Side-chain substitutions in a minibinder against a bacterial MbtH domain protein

The target was a bacterial MbtH domain protein with the sequence: MNELVQRLSTGEHPVEVSLRPEKTAAALKERIDLGYVHIKFTNTRGGTELSVKLDGDACELGQADFDQPNGTVHLVGELILNYVKVRCVADIDLTTLEGTGHLDPLAELSPADTLAK

The starting design was an 89-residue minibinder with the sequence: NEEGESLSEEDEYILLKIIRINLETGEVEEEDVENVYFFNRLVAAEYAKELVPKYGASIVILVIRDKETGKLYLVIWDKKTNKYKVIEL

Here is the predicted structure of the unmutated complex.
């Protein structure tokens, strides 16, 4: 299995939400409503920024207030990283837009899957 | 697999370069990038859109590579039209 995937799948890692032009909880809400978020793992060389396709049923927004802001959100989604289908799980504090996250390997892509493109 | 956007979960694109163009001044700025991954070209286009107000650009172009095929694409966001296009290189 890919070393980066193994590294990010072991334990919890510092993450932040990557947002532009301004990093706000309201901007994060807009991305969540669109169904994706950019999560940056900050403890790798240069960082690792992943676009995550959110699973709305698995995300937990709870009683978070995106306007104040305050609260924590639980974000869950999927992507492919270095030929490994992964689940990305992140808990984000809305006052800092930082938190912790990890990857869960779901499947390594088969040669047939990778060639179907 | 015949389904378009549903294939996005099997797609893996890596960002190689950002090109920013200001059509009012004629300035062009380039930045080499790595360690940024997109699950499809649509989210790459949204990424480009977000860079427009940050840099005051007229056009943002992302150079991305499909890691499966090795092919290069330009994902172009145009502020004036508020639309994007994708060009295979």
């Amino acid at each position: 299995m890919n070393e980066l995937v193994q590294r990010l799948s072991t334990g919890e890692h510092p993450v932040e939400v990557s947002l532009r032009p301004e990093k706000t909880a309201a901007a994060l809400k807009e991305r969540i409503d669109l169904g994706y978020v950019h999560i940056k793992f900050t403890n790798t060389r240069g960082g690792t920024e992943l676009s995550v396709k959110l699973d709305g049923d698995a995300c937990e927004l709870g009683q978070a207030d995106f306007d104040q802001p305050n609260g924590t959100v639980h974000l869950v989604g999927e992507l492919i990283l270095n030929y490994v289908k992964v689940r990305c799980v992140a808990d984000i504090d809305l006052t800092t837009l930082e938190g912790t996250g990890h990857l869960d390997p779901l499947a390594e892509l088969s040669p047939a899957d990778t060639l179907a493109k | 697999n015949e389904e378009g956007e549903s294939l996005s979960e099997e797609d893996e694109y890596i960002l190689l370069k950002i090109i920013r163009i200001n059509l009012e001044t004629g300035e062009v700025e380039e930045e080499d990038v790595e360690n940024v991954y997109f699950f499809n070209r649509l989210v790459a286009a949204e990424y480009a859109k977000e860079l427009v107000p940050k840099y005051g650009a007229s056009i943002v172009i992302l150079v991305i590579r499909d890691k499966e095929t090795g092919k290069l694409y330009l994902v172009i966001w145009d502020k004036k039209t508020n639309k994007y296009k994708v060009i295979e290189l």

The site centred on a target strand, whose Glu49 and Ser51 formed backbone hydrogen bonds with binder Asn35 and Tyr37. The binder's first helix lay against target Arg20, Pro21, Arg31 and Tyr36, while its loops reached the target segment from Ile80 to Tyr83. All structures and binding outcomes were computational predictions, and none was measured experimentally. Each mutant was made from, and compared with, the best design so far, termed the template.

Swapping binder aspartate 11 to asparagine left predicted affinity essentially unchanged. Both side chains only grazed target Ile80 from a binder loop, so removing the negative charge appeared to matter little on its own. The starting design remained the template.

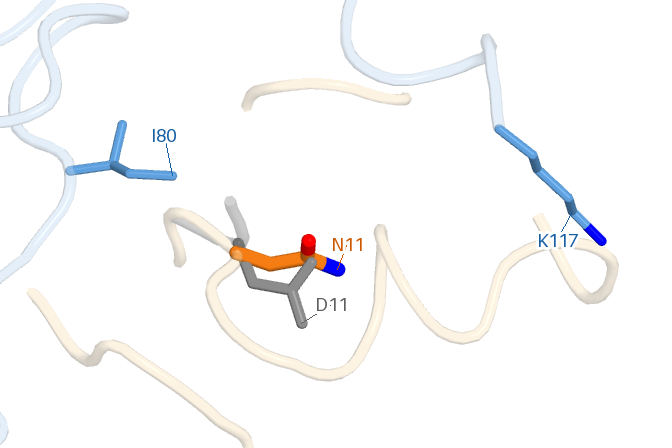
Binder aspartate 11 to asparagine with target Ile80 and Lys117, showing the old side chain in gray, the new one in orange and target residues in blue. The close-ups each come from a single predicted structure, whose polar contacts are dashed; the text counts only contacts that most of the models share.

With phenylalanine 39 changed to tryptophan, the modelled interaction became much weaker. The phenylalanine had rested against target Tyr36, Ser51, Val52 and Lys53, with its backbone hydrogen-bonded to Ser51. The mutant could not be placed reliably on the target, possibly because the larger indole did not fit a space suited to a phenyl ring.

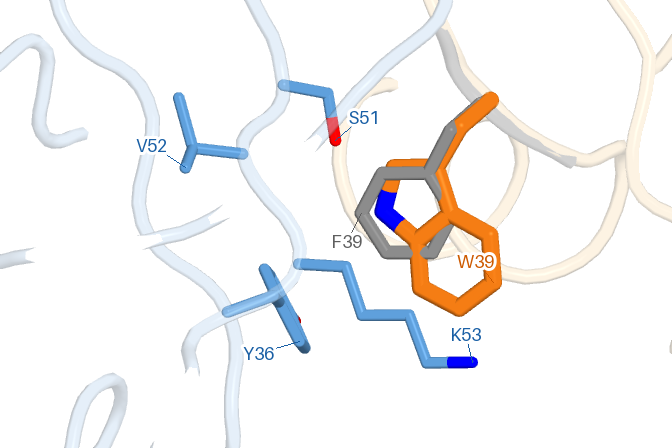
Binder phenylalanine 39 to tryptophan, with target Tyr36, Ser51, Val52 and Lys53.

The glutamate 46 to tryptophan mutant came out far behind in the prediction. Glu46, in the binder's first helix, had lain against target Tyr36. Although tryptophan can in principle stack with tyrosine, no dependable bound arrangement emerged, which suggested that there was too little room for it.

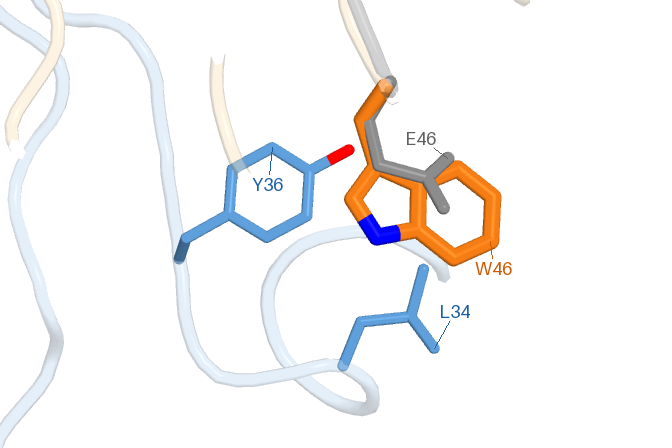
Binder glutamate 46 to tryptophan, superimposed on the template's pose, with target Leu34 and Tyr36.

Changing valine 36 to asparagine sharply decreased predicted affinity. The valine had contacted target Glu49 from the binder's third strand, between the residues that paired with the target backbone, and the mutant's placement was uncertain. Asparagine favors strand geometry less than the beta-branched valine does, so the swap may have unsettled that pairing.

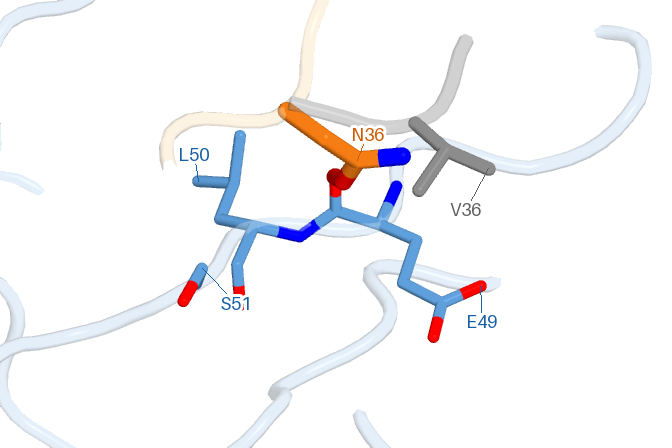
Binder valine 36 to asparagine, with target Glu49, Leu50 and Ser51.

Predicted binding was weaker after the swap of glutamate 12 to aspartate. From its loop, the glutamate had lain along target Ile80, Leu81 and Asn82 and hydrogen-bonded to the backbone of Asn82 and Tyr83. Aspartate kept the contacts with Ile80 and Leu81 and the bond to Asn82, but lost the packing against Asn82 and the bond to Tyr83. Since the charge was conserved, its shorter reach was the likely cause.

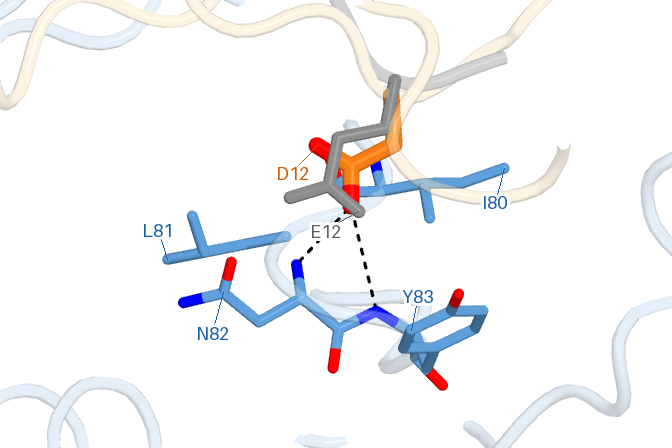
Binder glutamate 12 to aspartate, with target Ile80, Leu81, Asn82 and Tyr83.

The valine 36 to threonine mutant came out about level with the template in the prediction. Threonine preserved the contact with target Glu49, and binder Tyr47 gained a hydrogen bond to the same residue without evident benefit. Set beside the asparagine result, this suggested that position 36 tolerated polarity provided the side chain stayed beta-branched. Valine was retained.

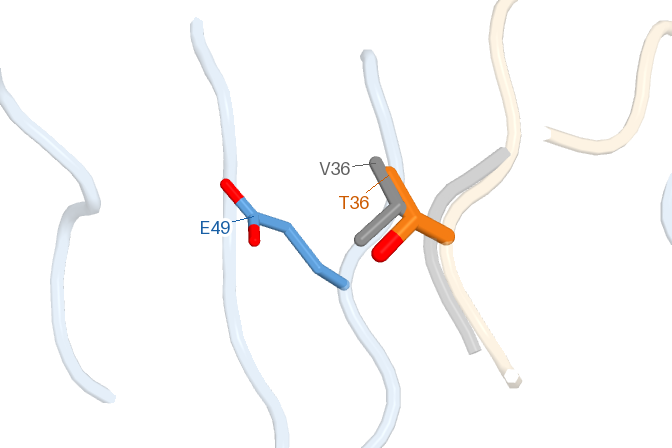
Binder valine 36 to threonine, with target Glu49.

Swapping glutamate 50 to tryptophan made the modelled interaction far weaker. This helix residue had leaned on target Arg20 and formed a salt bridge with target Arg31. The mutant yielded no trustworthy complex. An acid suits such basic surroundings, but the loss of charge could not be separated from the added bulk.

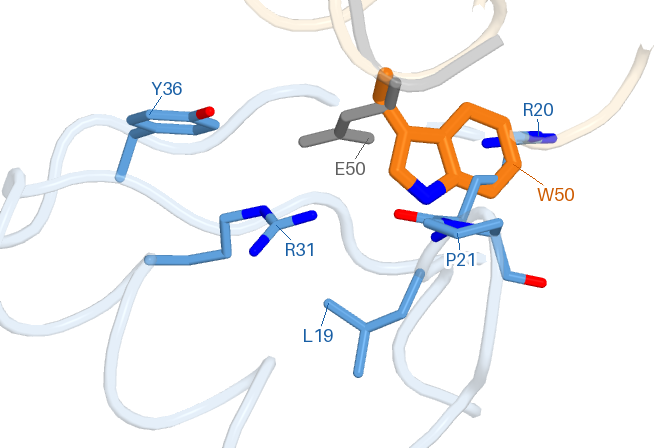
Binder glutamate 50 to tryptophan, superimposed on the template's pose, with target Leu19, Arg20, Pro21, Arg31 and Tyr36.

Predicted affinity fell steeply when glutamate 12 was changed to glutamine. The binding geometry became too uncertain to show what happened to the hydrogen bonds with target Asn82 and Tyr83. Glutamine has nearly the reach of glutamate but no charge, so length alone seemed insufficient, consistent with a carboxylate being the better partner for backbone NH groups.

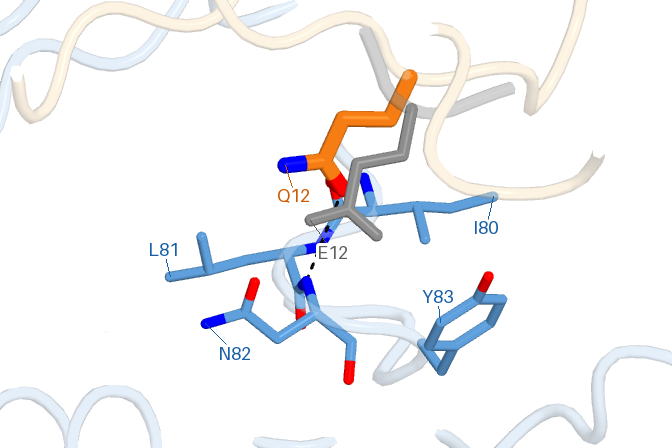
Binder glutamate 12 to glutamine, with target Ile80, Leu81, Asn82 and Tyr83.

The swap of tyrosine 37 to asparagine gave much weaker predicted binding. In the binder's third strand, Tyr37 had paired with the backbone of target Glu49 and Ser51 while packing against Leu50 and Leu81. Asparagine could in principle make the same backbone bonds, yet the mutant had no well-defined position on the target. The pairing probably needed the support of a ring covering those leucines.

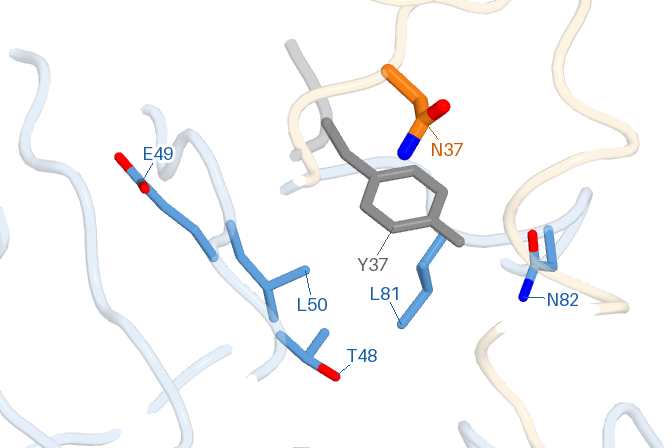
Binder tyrosine 37 to asparagine, with target Thr48, Glu49, Leu50, Leu81 and Asn82.

Changing tyrosine 47 to glutamine put the mutant far behind in the prediction. From the helix, the tyrosine had both pressed against and hydrogen-bonded to target Arg20, and without it the complex could not be modelled with confidence. Glutamine can also form hydrogen bonds, so the missing feature may have been the aromatic face, which associates well with arginine.

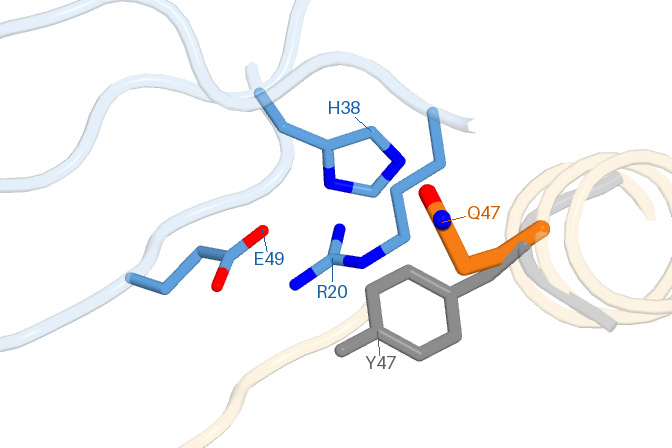
Binder tyrosine 47 to glutamine, superimposed on the template's pose, with target Arg20, His38 and Glu49.

Swapping aspartate 11 to arginine increased predicted affinity. Like aspartate and asparagine, arginine made only glancing contact with target Ile80, so the contacts did not explain the gain. Because neutralizing the position had made little difference, positive charge or greater length may have contributed. This mutant became the template.

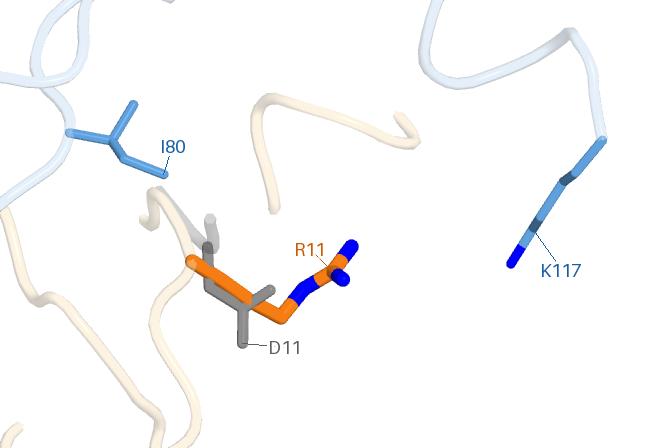
Binder aspartate 11 to arginine, with target Ile80 and Lys117.

With glutamate 10 changed to leucine, the modelled interaction grew stronger. The glutamate had held its negative charge near target Glu78, whereas leucine settled against target Lys53, Glu78, Leu79 and Ile80. The swap plausibly both relieved a repulsion and added nonpolar packing from this loop. Leu10 was carried forward with Arg11.

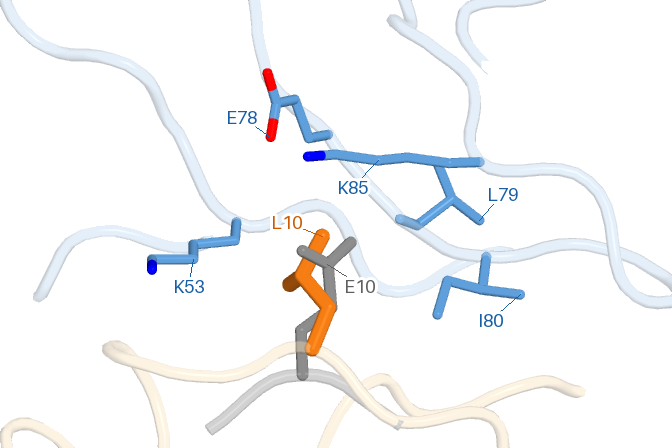
Binder glutamate 10 to leucine, with target Lys53, Glu78, Leu79, Ile80 and Lys85.

The glutamate 12 to methionine mutant had weaker predicted binding than the updated template. Methionine lay against target Ile80, Asn82 and Tyr83 but gave up the Leu81 contact and the hydrogen bonds to the target backbone. Binder Lys67 also lost its packing against target Tyr83. Nonpolar contact may have partly offset the missing carboxylate, although the different templates limited comparison with the larger loss seen for glutamine.

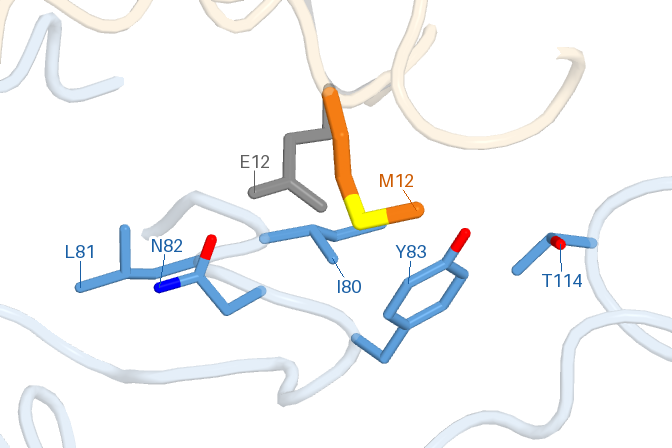
Binder glutamate 12 to methionine, with target Ile80, Leu81, Asn82, Tyr83 and Thr114.

Changing phenylalanine 38 to alanine greatly decreased predicted affinity. The ring had extended from the binder's third strand to meet target His38, whereas alanine merely brushed target Ser51. The lost aromatic packing was the simplest explanation, though the ring may also have supported the binder's own fold.

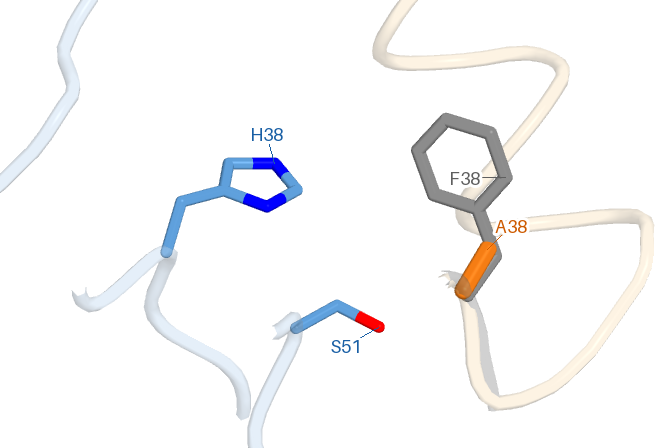
Binder phenylalanine 38 to alanine, with target His38 and Ser51.

The modelled interaction was much weaker after the swap of valine 43 to tyrosine. Both residues contacted target Tyr36 from the helix, but in the mutant the backbones of binder Tyr37 and Phe39 each lost a hydrogen bond to target Ser51, while Tyr37 picked up a contact with target Thr48. The larger side chain appeared to have shifted the binder enough to disturb the neighboring strand interface.

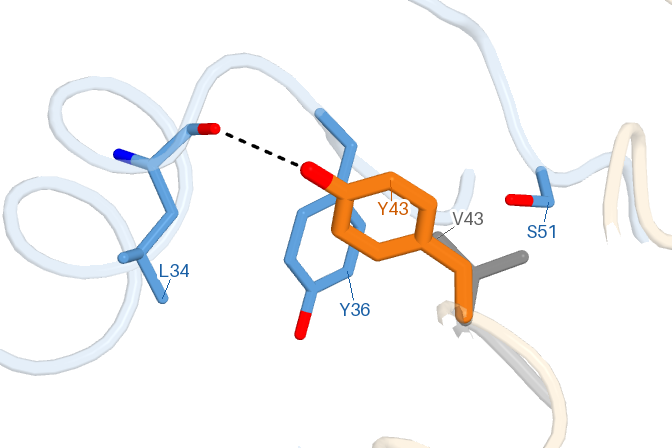
Binder valine 43 to tyrosine, with target Leu34, Tyr36 and Ser51.

The proline 53 to glutamate mutant came out ahead in the prediction. The contact with target Pro21 persisted, and elsewhere binder Asn35 gained hydrogen bonds to the backbone of target Gly46 and Gly47, along with packing against Gly47. Proline lacks the backbone NH used in helical hydrogen bonding, so replacing it may have relaxed the helix and let the binder seat more closely. Glu53 was kept in the template.

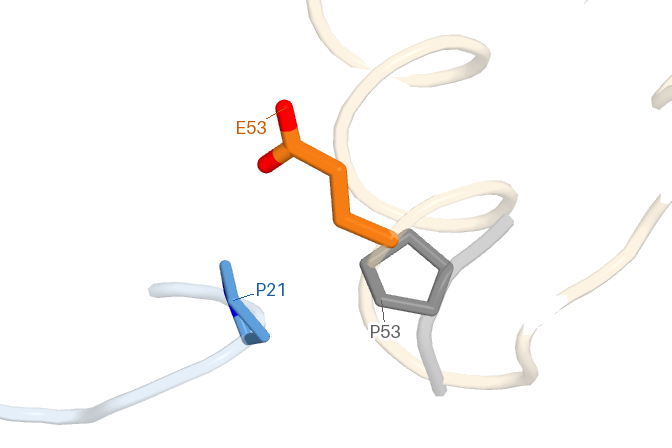
Binder proline 53 to glutamate, with target Pro21.

The best design overall combined glutamate 10 to leucine, aspartate 11 to arginine and proline 53 to glutamate. Its predicted binding was far stronger than that of the starting design, and its interface was modelled with confidence.

Its sequence was: NEEGESLSELREYILLKIIRINLETGEVEEEDVENVYFFNRLVAAEYAKELVEKYGASIVILVIRDKETGKLYLVIWDKKTNKYKVIEL

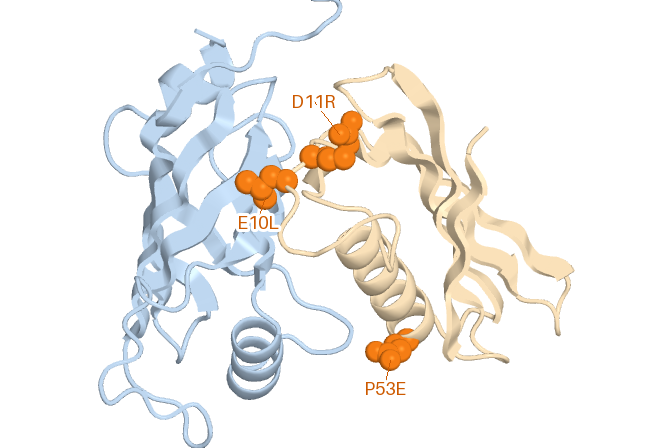
The final complex, with the target in pale blue, the binder in pale orange and the side chains that differ from the start as orange spheres.

Taken together, the predictions favored a binder that paired its backbone with target Glu49 and Ser51 and surrounded that pairing with aromatic side chains. Binder Tyr37 covered target Leu50 and Leu81, binder Phe38 met target His38, and binder Phe39 fitted against target Tyr36 and Ser51 to Lys53. Position 36 was best served by a beta-branched residue, either valine or threonine. Along the helix, the predictions preferred a compact valine at 43, tyrosine at 47 against target Arg20, an acid at 50 facing target Arg20 and Arg31, and glutamate over proline at 53. In the loop near target Ile80, they favored a nonpolar leucine at 10, arginine at 11, and the full length and charge of glutamate at 12 to reach the backbone of target Asn82 and Tyr83.

The same predictions argued against an acid at binder position 10 beside target Glu78, against smaller nonaromatic replacements at 37, 38 and 47, and against asparagine at 36 or tryptophan at 50. They also disfavored added bulk around target Tyr36, where the larger side chains tried at binder positions 39, 43 and 46 each greatly weakened the modelled interaction.